Designing an antibody interface against RraB

The target was the ribonuclease E inhibitor RraB from Bacillales, possibly a single domain of it. The site spanned strands, loops and flanking helices, mixing acidic side chains with aromatic and aliphatic ones.

Target sequence: MSETIEELRQRESLDLETINALKKEGSNFEKEHYLEHYFFLKTESSIEEIARRLNDMGYDLYEPNLVEEDQQELFMFKVAKKCFIEPDMIFETTKYLTELAIQFGGSASCYDGWETQVIK

Starting antibody Fv: VH: QVQLVQSGAEVRKPGASVTVSCKTSGYSILFGAFVWVRQAPGQGLEWMGVIKNKSDRKYFAQKFKGRVTLTRDTSTSTVFMELSSLRSDDTAIYYCARKLPGEYDDDIDPDFDFWGQGTLVTVSS VL: DIVMTQSPLSLPVTPGEAASISCRSSQSFRSSNGISEIDWYLQKPGQSPQLLIYLVSNRLTGVPHRFSGSGSGTEFTLKISRVEAEDVGVYYCMQSTRGSTFGQGTKVEIK

Computed backbone of the complex, before any changes:
């Protein structure tokens, strides 16, 4: 399965909003930023499948947190990697992570986006 | 400077609900999360739940079994925590705290994990 | 549920002496590649908790260099190389892995 057109537009719009907010805060785009990405997944096997692929791509993998959302148990799984922030590269990154969320988590919403610190 | 100012003390009877507010100033709301923690008298700290700023995603410690609701009002920069179906063992000081994204590199200090002043909630018949 | 066990629970010290607080997780992690988020907080008397150390060993800006964190696996340590009077309070470790959990606290006081 893949993203719908509306899901793609929403994802890229949010990525651009995040990039623009970093610009407004004065972040130094000539430096790499440490981007943290969040997954919310129902099973440990989903985590393992995603973790294996992202480990091969050089992501830092954080131990999952067992949490509750809407009275259901979920694992919050954080991964992170340094990268330069350019829109097309961010779009490719978040597209791939969303595809992993669809494939192994069953929904695009299992990928909850990315965050980083402002670098002055 | 970031400040988190919480609402005043509350007294409730068992079975009721309580809402604690946490107003922030000097804080960019794009990144990070607000975290809620409580401390019963003479006890340690207990994590309750999180609301992420960018995604508005909310998740909780399993202990509370859906009794915690987190909301925010961006026009007033305020986060609200509601605890329902109160019991006497919910008597505690409730704190809000702000968590920024982490940094793996030593080049950047994560500036702030600021805490509100705490709100005493007393549950008694 | 993850249980974080701190030792000692009470730590009277003479100013200028070193102090060491340990924190042990009740669960082992499945993947050796996973990074544990271990934070250390200080709650001074009558105050809210304050973050000192994040991700095991990183000092927050403004935290004196006499504080250091270390550890891996299920065992983590906070050290204070020379305790000062302002260091009095209760120290908590927190681990977010497999459900966020605070340790029970270590009360540091001047004897």
């Amino acid at each position: 399965m893949s993203e719908t057109i509306e899901e793609l537009r929403q994802r890229e719009s949010l990525d651009l909003e995040t990039i623009n907010a970093l610009k407004k805060e004065g972040s130094n785009f000539e430096k790499e930023h440490y981007l943290e990405h969040y997954f919310f997944l129902k099973t440990e096997s989903s985590i393992e499948e995603i973790a294996r692929r992202l480990n091969d791509m050089g992501y830092d993998l954080y131990e999952p947190n067992l949490v509750e959302e809407d009275q259901q148990e979920l694992f919050m799984f954080k991964v992170a990697k340094k990268c330069f922030i350019e829109p097309d590269m961010i779009f490719e990154t978040t597209k791939y992570l969303t595809e992993l969320a669809i494939q192994f988590g069953g929904s695009a919403s299992c990928y909850d986006g990315w965050e980083t610190q402002v670098i002055k | 400077q970031v400040q988190l100012v919480q609402s005043g003390a509350e007294v409730r009877k068992p079975g009721a609900s309580v809402t604690v507010s946490c107003k922030t100033s000097g804080y960019s709301i794009l990144f990070g999360a607000f975290v809620w923690v409580r401390q019963a008298p003479g006890q340690g700290l207990e994590w309750m739940g999180v609301i992420k700023n960018k995604s508005d995603r909310k998740y909780f410690a399993q202990k509370f079994k859906g009794r915690v609701t987190l909301t925010r009002d961006t026009s007033t920069s305020t986060v609200f925590m509601e605890l329902s179906s109160l019991r006497s063992d919910d008597t505690a000081i409730y704190y809000c705290a702000r968590k920024l994204p982490g940094e793996y590199d030593d080049d950047i200090d994560p500036d702030f994990d600021f805490w509100g002043q705490g709100t005493l909630v007393t549950v008694s018949s | 549920d993850i249980v974080m066990t701190q030792s000692p629970l009470s730590l009277p010290v003479t100013p200028g002496e070193a102090a060491s607080i340990s924190c042990r997780s009740s669960q082992s992690f499945r993947s050796s590649n996973g990074i544990s988020e271990i934070d250390w907080y200080l709650q001074k008397p009558g105050q809210s908790p304050q973050l000192l150390i994040y991700l095991v060993s990183n000092r927050l800006t403004g935290v004196p260099h006499r504080f250091s964190g270390s550890g891996s696996g299920t065992e983590f340590t906070l050290k204070i190389s020379r305790v000062e009077a302002e260091d009095v309070g209760v120290y908590y470790c927190m681990q977010s892995t497999r459900g966020s959990t605070f340790g029970q606290g270590t009360k540091v006081e001047i004897k």

Numbering runs sequentially along each chain. All structures and changes in binding were computed, and none was checked by experiment. Each round was compared with the parent sequence, the best design up to that point.

Round 1 combined heavy-chain Phe31→Ile with light-chain Gly34→Pro, and the predicted effect was strongly negative. In CDR-H1, the phenylalanine had rested against target Thr18, Leu22 and Glu115, whereas the smaller isoleucine only grazed the surface. The CDR-L1 proline met target Tyr62 and Glu63, but may have constrained its loop unfavorably.

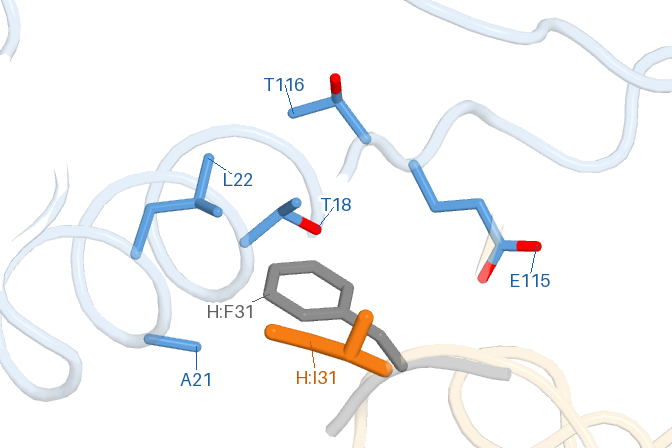
Heavy-chain Phe31→Ile, with the old side chain gray, the new one orange and target residues, including Thr18, Leu22 and Glu115, blue. Dashes in these pictures mark polar contacts in a single prediction; only those that persist from model to model count as bonds in the text.

Round 2 introduced heavy-chain Lys52→Tyr, Arg57→Phe and Tyr104→Val, which the calculation heavily disfavored. No reliable complex emerged. In the parent's CDR-H2, Lys52 had formed a salt bridge with target Glu115, and Arg57 with target Glu69 and Asp112; heavy-chain Tyr104 had touched target Tyr34. Removing positive charges from this acidic surface was a plausible cause.

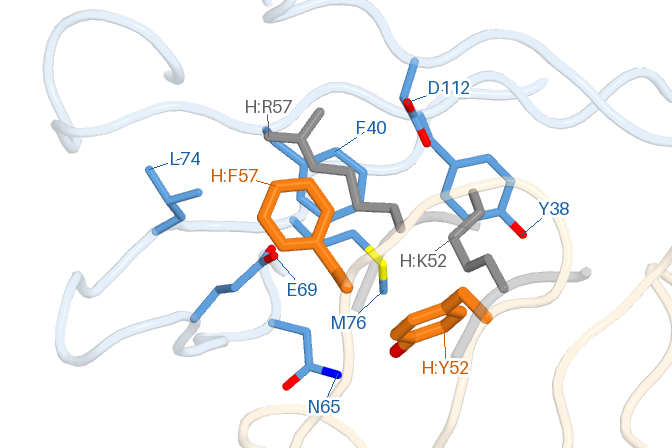
Heavy-chain Arg57→Phe and Lys52→Tyr, with target Tyr38, Phe40, Glu69 and Asp112.

In round 3, heavy-chain Arg57→Thr and Ile108→Leu had a large negative predicted effect. The binding mode was again uncertain. Ile108, in CDR-H3, had lain against target Ile119, and leucine was a conservative replacement. Suspicion therefore fell on the short, neutral threonine, which could not reproduce arginine's salt bridges.

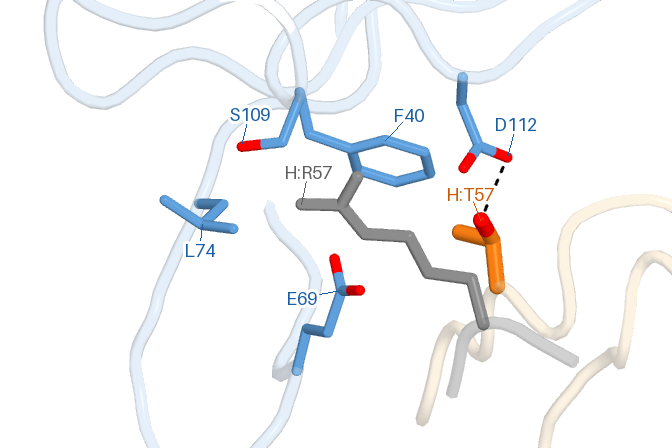
Heavy-chain Arg57→Thr, with target Phe40, Glu69 and Asp112.

Round 4 paired heavy-chain Tyr59→Ile with Tyr104→Val and was strongly disfavored by the calculation. The CDR-H2 isoleucine kept target Phe40 and Val67 but lost Met76, while the CDR-H3 valine no longer held target Tyr34. These short, branched side chains may have covered too little surface.

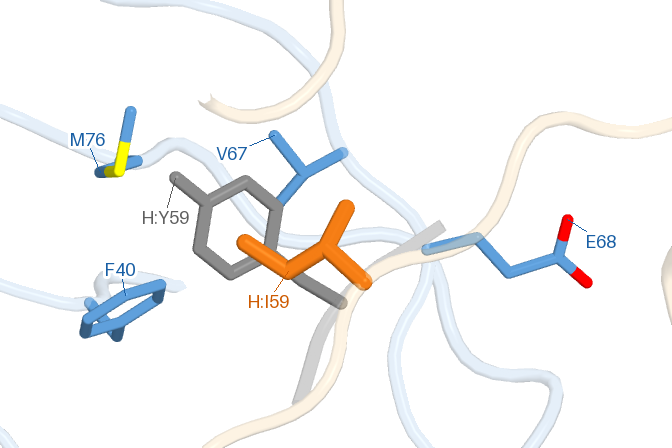
Heavy-chain Tyr59→Ile, with target Phe40, Val67 and Met76.

For round 5, heavy-chain Leu30→Val and Gly102→Arg joined light-chain Gly99→Asn, with a sharply negative predicted effect. The antibody shifted on the target. The valine retained target Ala21 and the CDR-L3 asparagine reached target Val67, but the arginine lost the backbone hydrogen bond that glycine had made to target Glu36. A bulky residue there may have displaced CDR-H3.

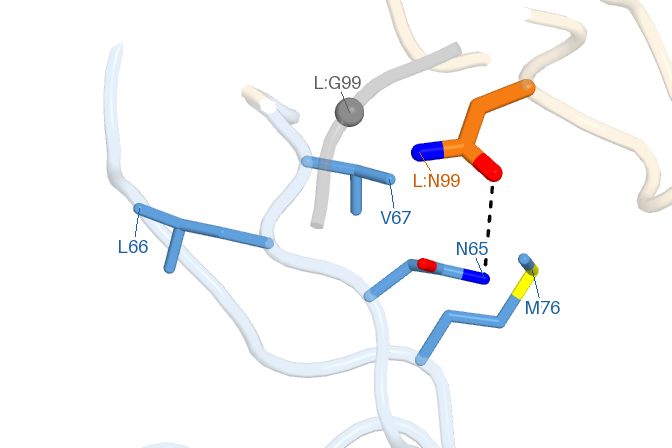
Light-chain Gly99→Asn near target Asn65, Leu66 and Val67, with the old binder laid onto the new pose.

Round 6 brought together heavy-chain Phe31→Ile and light-chain Phe29→Tyr and Gly34→Tyr; the predicted effect was neutral. Light-chain position 29 stayed against target Glu63. Where glycine had offered almost nothing, light-chain Tyr34 spread across target Ala51, Leu61 through Pro64, and Phe77. That gain may have offset the poor fit of heavy-chain Ile31. The parent was kept.

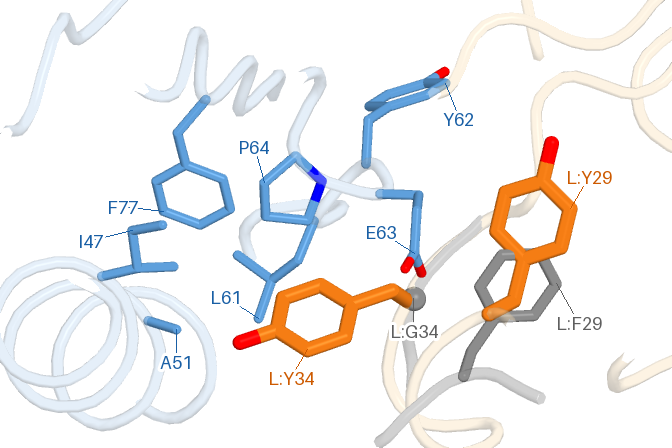
Light-chain Gly34→Tyr and Phe29→Tyr, with target Ala51, Leu61, Glu63 and Phe77.

In round 7, heavy-chain Phe31→Ile with light-chain Gly34→Tyr and Glu37→Gln was neither favored nor disfavored. The tyrosine covered the same patch, and the isoleucine again made only glancing contact. The CDR-L1 glutamine exchanged a salt bridge to target Lys78 for a hydrogen bond to the backbone of target Glu63. Gains and losses seemingly balanced.

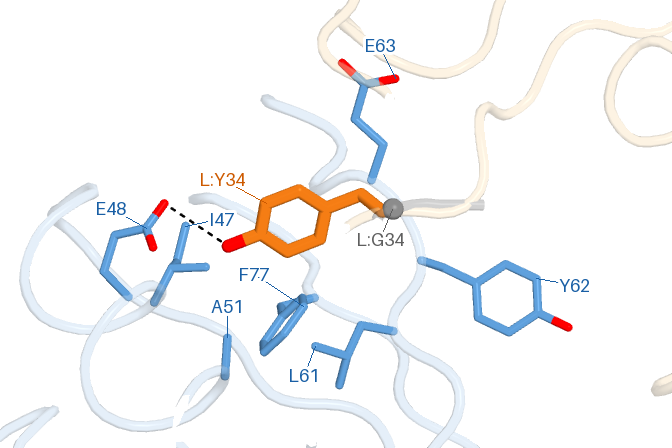
Light-chain Gly34→Tyr, with target Ile47, Ala51, Tyr62 and Phe77.

Round 8 tried heavy-chain Gly32→Thr with light-chain Ser96→Tyr, and the calculation strongly disfavored the pair. It gave no dependable placement for the antibody. Both original residues had made backbone hydrogen bonds, the CDR-H1 glycine to target Glu115 and the CDR-L3 serine to target Asn65. Larger side chains may have obstructed such close approaches.

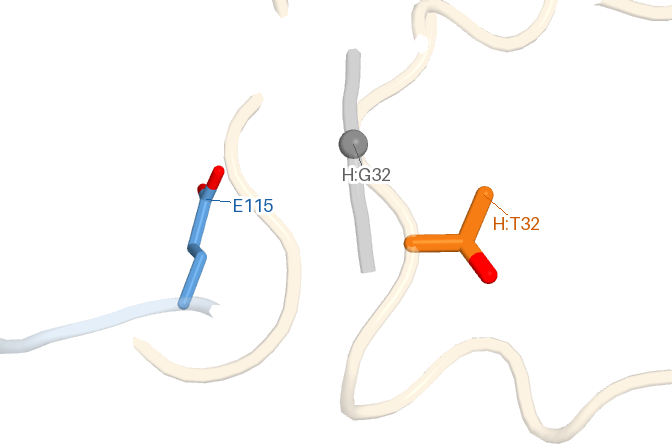
Heavy-chain Gly32→Thr, with target Glu115.

Round 9 combined heavy-chain Gly32→Asp with light-chain Asn33→Arg and Glu37→Gly, for a strongly negative predicted effect. The arginine gained a salt bridge to target Asp60, but the aspartate put negative charge beside target Glu115, and the new glycine lost target Tyr62 and Lys78. The pose moved, and light-chain Ile35 lost its backbone bonds to target Leu61 and Glu63. The new ion pair apparently could not compensate.

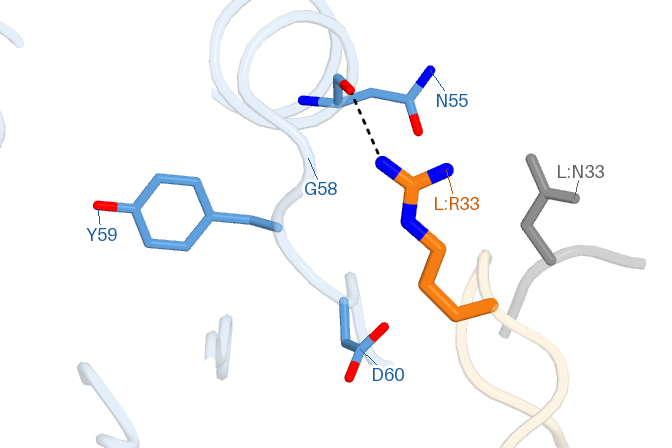
Light-chain Asn33→Arg near target Gly58 and Asp60, with the old binder laid onto the new pose.

In round 10, heavy-chain Leu30→Ile and light-chain Glu37→Gln were favored by the calculation. The isoleucine preserved the contact with target Ala21. The glutamine gave up target Tyr62 and Lys78 and bonded to the backbone of target Glu63, while heavy-chain Lys65, in the framework, gained a salt bridge to target Glu68. An amide can donate a hydrogen bond and adds no charge near an acidic loop, which may have helped. Both mutations entered the parent sequence.

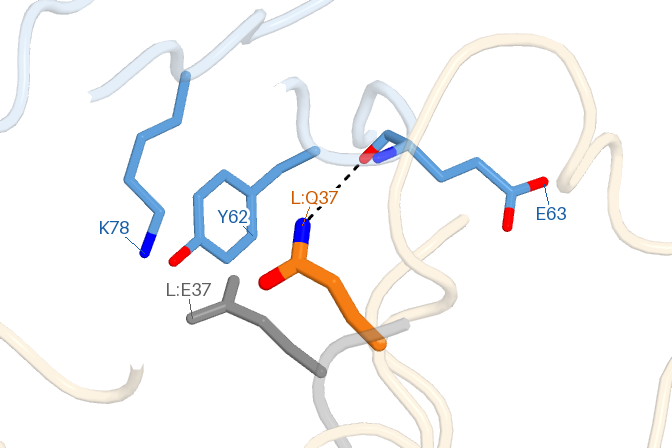
Light-chain Glu37→Gln, with target Tyr62, Glu63 and Lys78.

Round 11 made heavy-chain Gly32→Arg and Phe112→Asp along with light-chain Gly99→Ser, and was heavily disfavored. The complex could not be modelled with confidence. The light-chain glycine had bonded through its backbone to target Asn65 and Leu66, while the phenylalanine had only brushed target Gln117. Even a charge complementary to target Glu115 brought no rescue at heavy-chain position 32, suggesting limited room, although the accompanying mutations could also have been responsible.

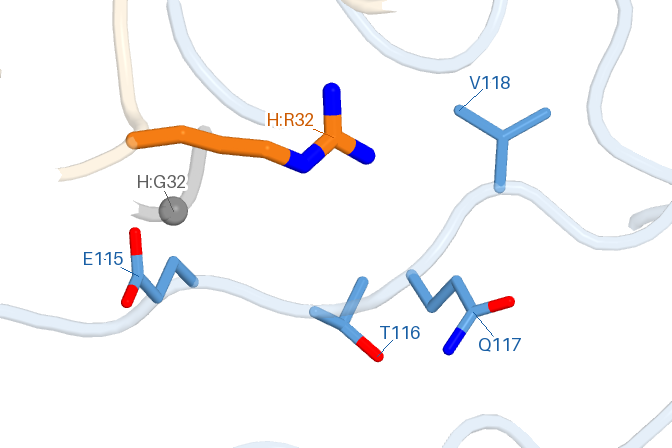
Heavy-chain Gly32→Arg near target Glu115, Thr116 and Gln117, with the variant laid onto the earlier design's pose.

Round 12 changed the heavy chain by Tyr27→Ser, Tyr104→Leu and Asp106→Leu, and the predicted effect was positive. Leu104 kept target Tyr34 and added target Tyr62, perhaps because it reached farther than valine had. Tyr27 had only skimmed target Glu25, and neither Ser27 nor Leu106 made a stable contact, so contacts did not explain any contribution from them. All three were carried forward.

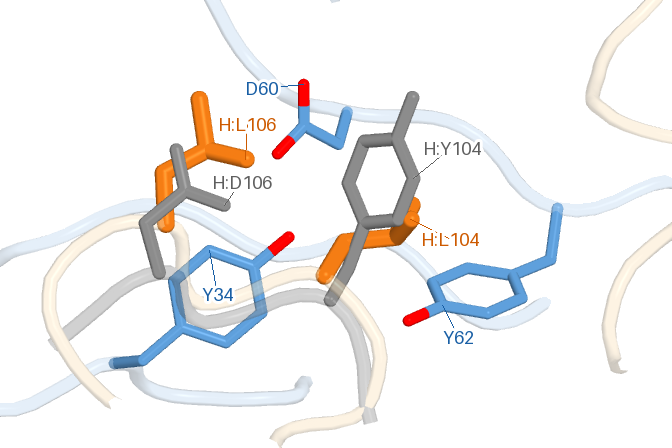
Heavy-chain Tyr104→Leu and Asp106→Leu, with target Tyr34, Asp60 and Tyr62.

In round 13, the calculation favored heavy-chain Tyr59→Phe with light-chain Gly34→Tyr and Thr97→Leu. The phenylalanine retained a ring against target Phe40 and Val67 and added Glu69. The CDR-L3 leucine preserved threonine's contact with target Glu63 and its backbone bond to target Leu66. The tyrosine filled its earlier patch and also reached target Ile47, this time with heavy-chain Phe31 intact. Burying that largely nonpolar surface probably helped, though no variant isolated it. This became the parent sequence.

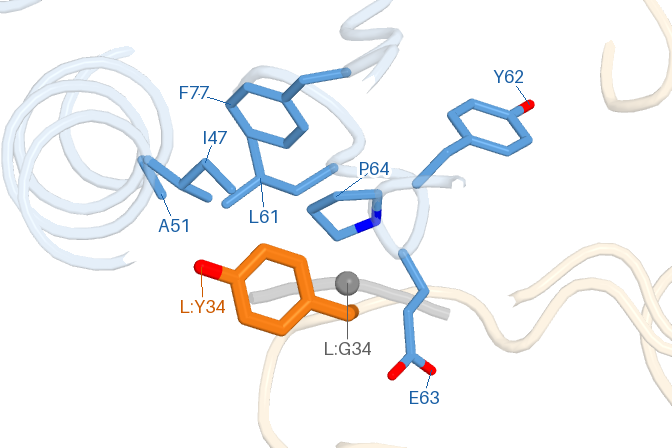
Light-chain Gly34→Tyr, with target Ile47, Ala51, Leu61, Pro64 and Phe77.

Round 14 tested light-chain Arg30→His and Gly99→Arg, with essentially no predicted effect. The CDR-L1 histidine lost arginine's salt bridges to target Glu44 and Glu63 but still hydrogen-bonded to Glu63. Position 99 kept its backbone bonds to target Asn65 and Leu66, so glycine did not appear essential there. The parent remained unchanged.

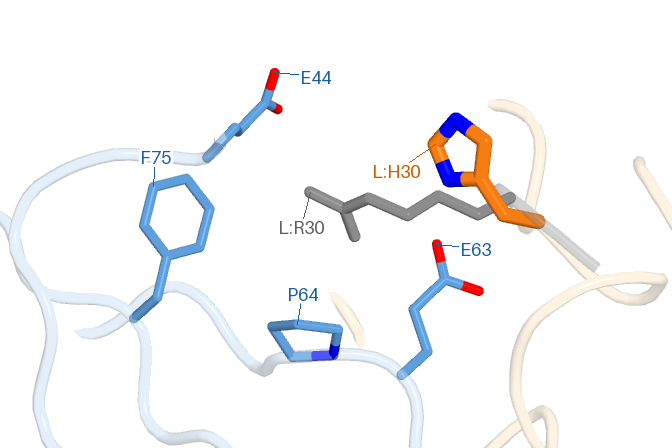
Light-chain Arg30→His, with target Glu44, Glu63 and Pro64.

Round 15 introduced heavy-chain Lys54→Gln, Glu103→Ser and Asp105→Gly, and the calculation was indifferent. The CDR-H2 glutamine preserved hydrogen bonds to target Thr18 and the Trp114 backbone. The CDR-H3 mutations removed salt bridges to target Lys78 and Lys82, although the glycine backbone bonded to Lys82 and heavy-chain Leu106 gained contacts with target Glu32 and His33. Those ion pairs seemed replaceable, but the mutations were not adopted.

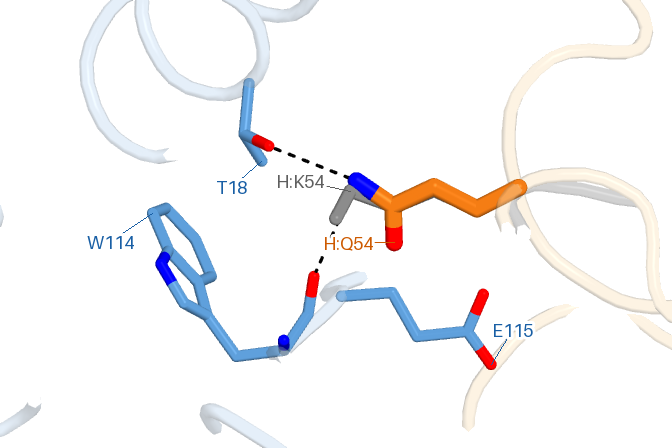
Heavy-chain Lys54→Gln, with target Thr18, Trp114 and Glu115.

The best design overall came from round 13 and was strongly favored over the start, with a confidently predicted interface. It carried heavy-chain Tyr27→Ser, Leu30→Ile, Tyr59→Phe, Tyr104→Leu and Asp106→Leu, and light-chain Gly34→Tyr, Glu37→Gln and Thr97→Leu.

Final sequence: VH: QVQLVQSGAEVRKPGASVTVSCKTSGSSIIFGAFVWVRQAPGQGLEWMGVIKNKSDRKFFAQKFKGRVTLTRDTSTSTVFMELSSLRSDDTAIYYCARKLPGELDLDIDPDFDFWGQGTLVTVSS VL: DIVMTQSPLSLPVTPGEAASISCRSSQSFRSSNYISQIDWYLQKPGQSPQLLIYLVSNRLTGVPHRFSGSGSGTEFTLKISRVEAEDVGVYYCMQSLRGSTFGQGTKVEIK

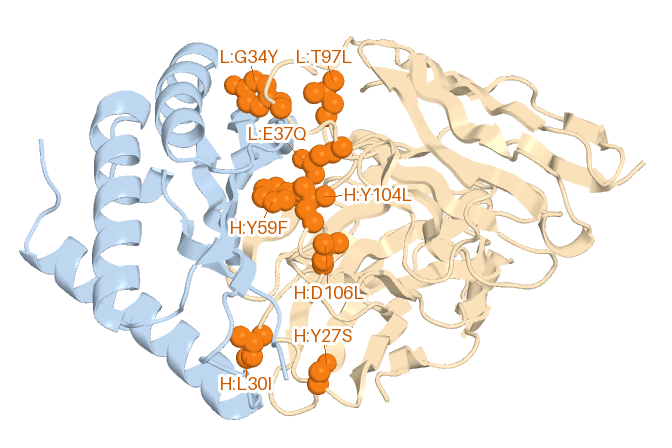
The final complex, with the target pale blue, the binder pale orange and side chains that differ from the start as orange spheres.

For this target, the predictions favored aromatic rings at heavy-chain 31, against target Thr18 and Leu22; at heavy-chain 59, over target Phe40 and Val67; and at light-chain 34, between target Ile47, Leu61 and Phe77. Favored designs also had leucine at heavy-chain 104, beside target Tyr34 and Tyr62, and a neutral hydrogen-bond donor at light-chain 37. They retained heavy-chain Lys52 near target Tyr38, heavy-chain Arg57 between target Glu69 and Asp112, and close backbone bonding from heavy-chain Gly32 and Gly102 and from CDR-L1 and CDR-L3.

Because mutations came in groups, the warnings were inferences too. The predictions argued against enlarging those heavy-chain glycines, placing an acid beside target Glu115, removing the charge at heavy-chain 57, or using short, branched residues at heavy-chain 31, 59 and 104.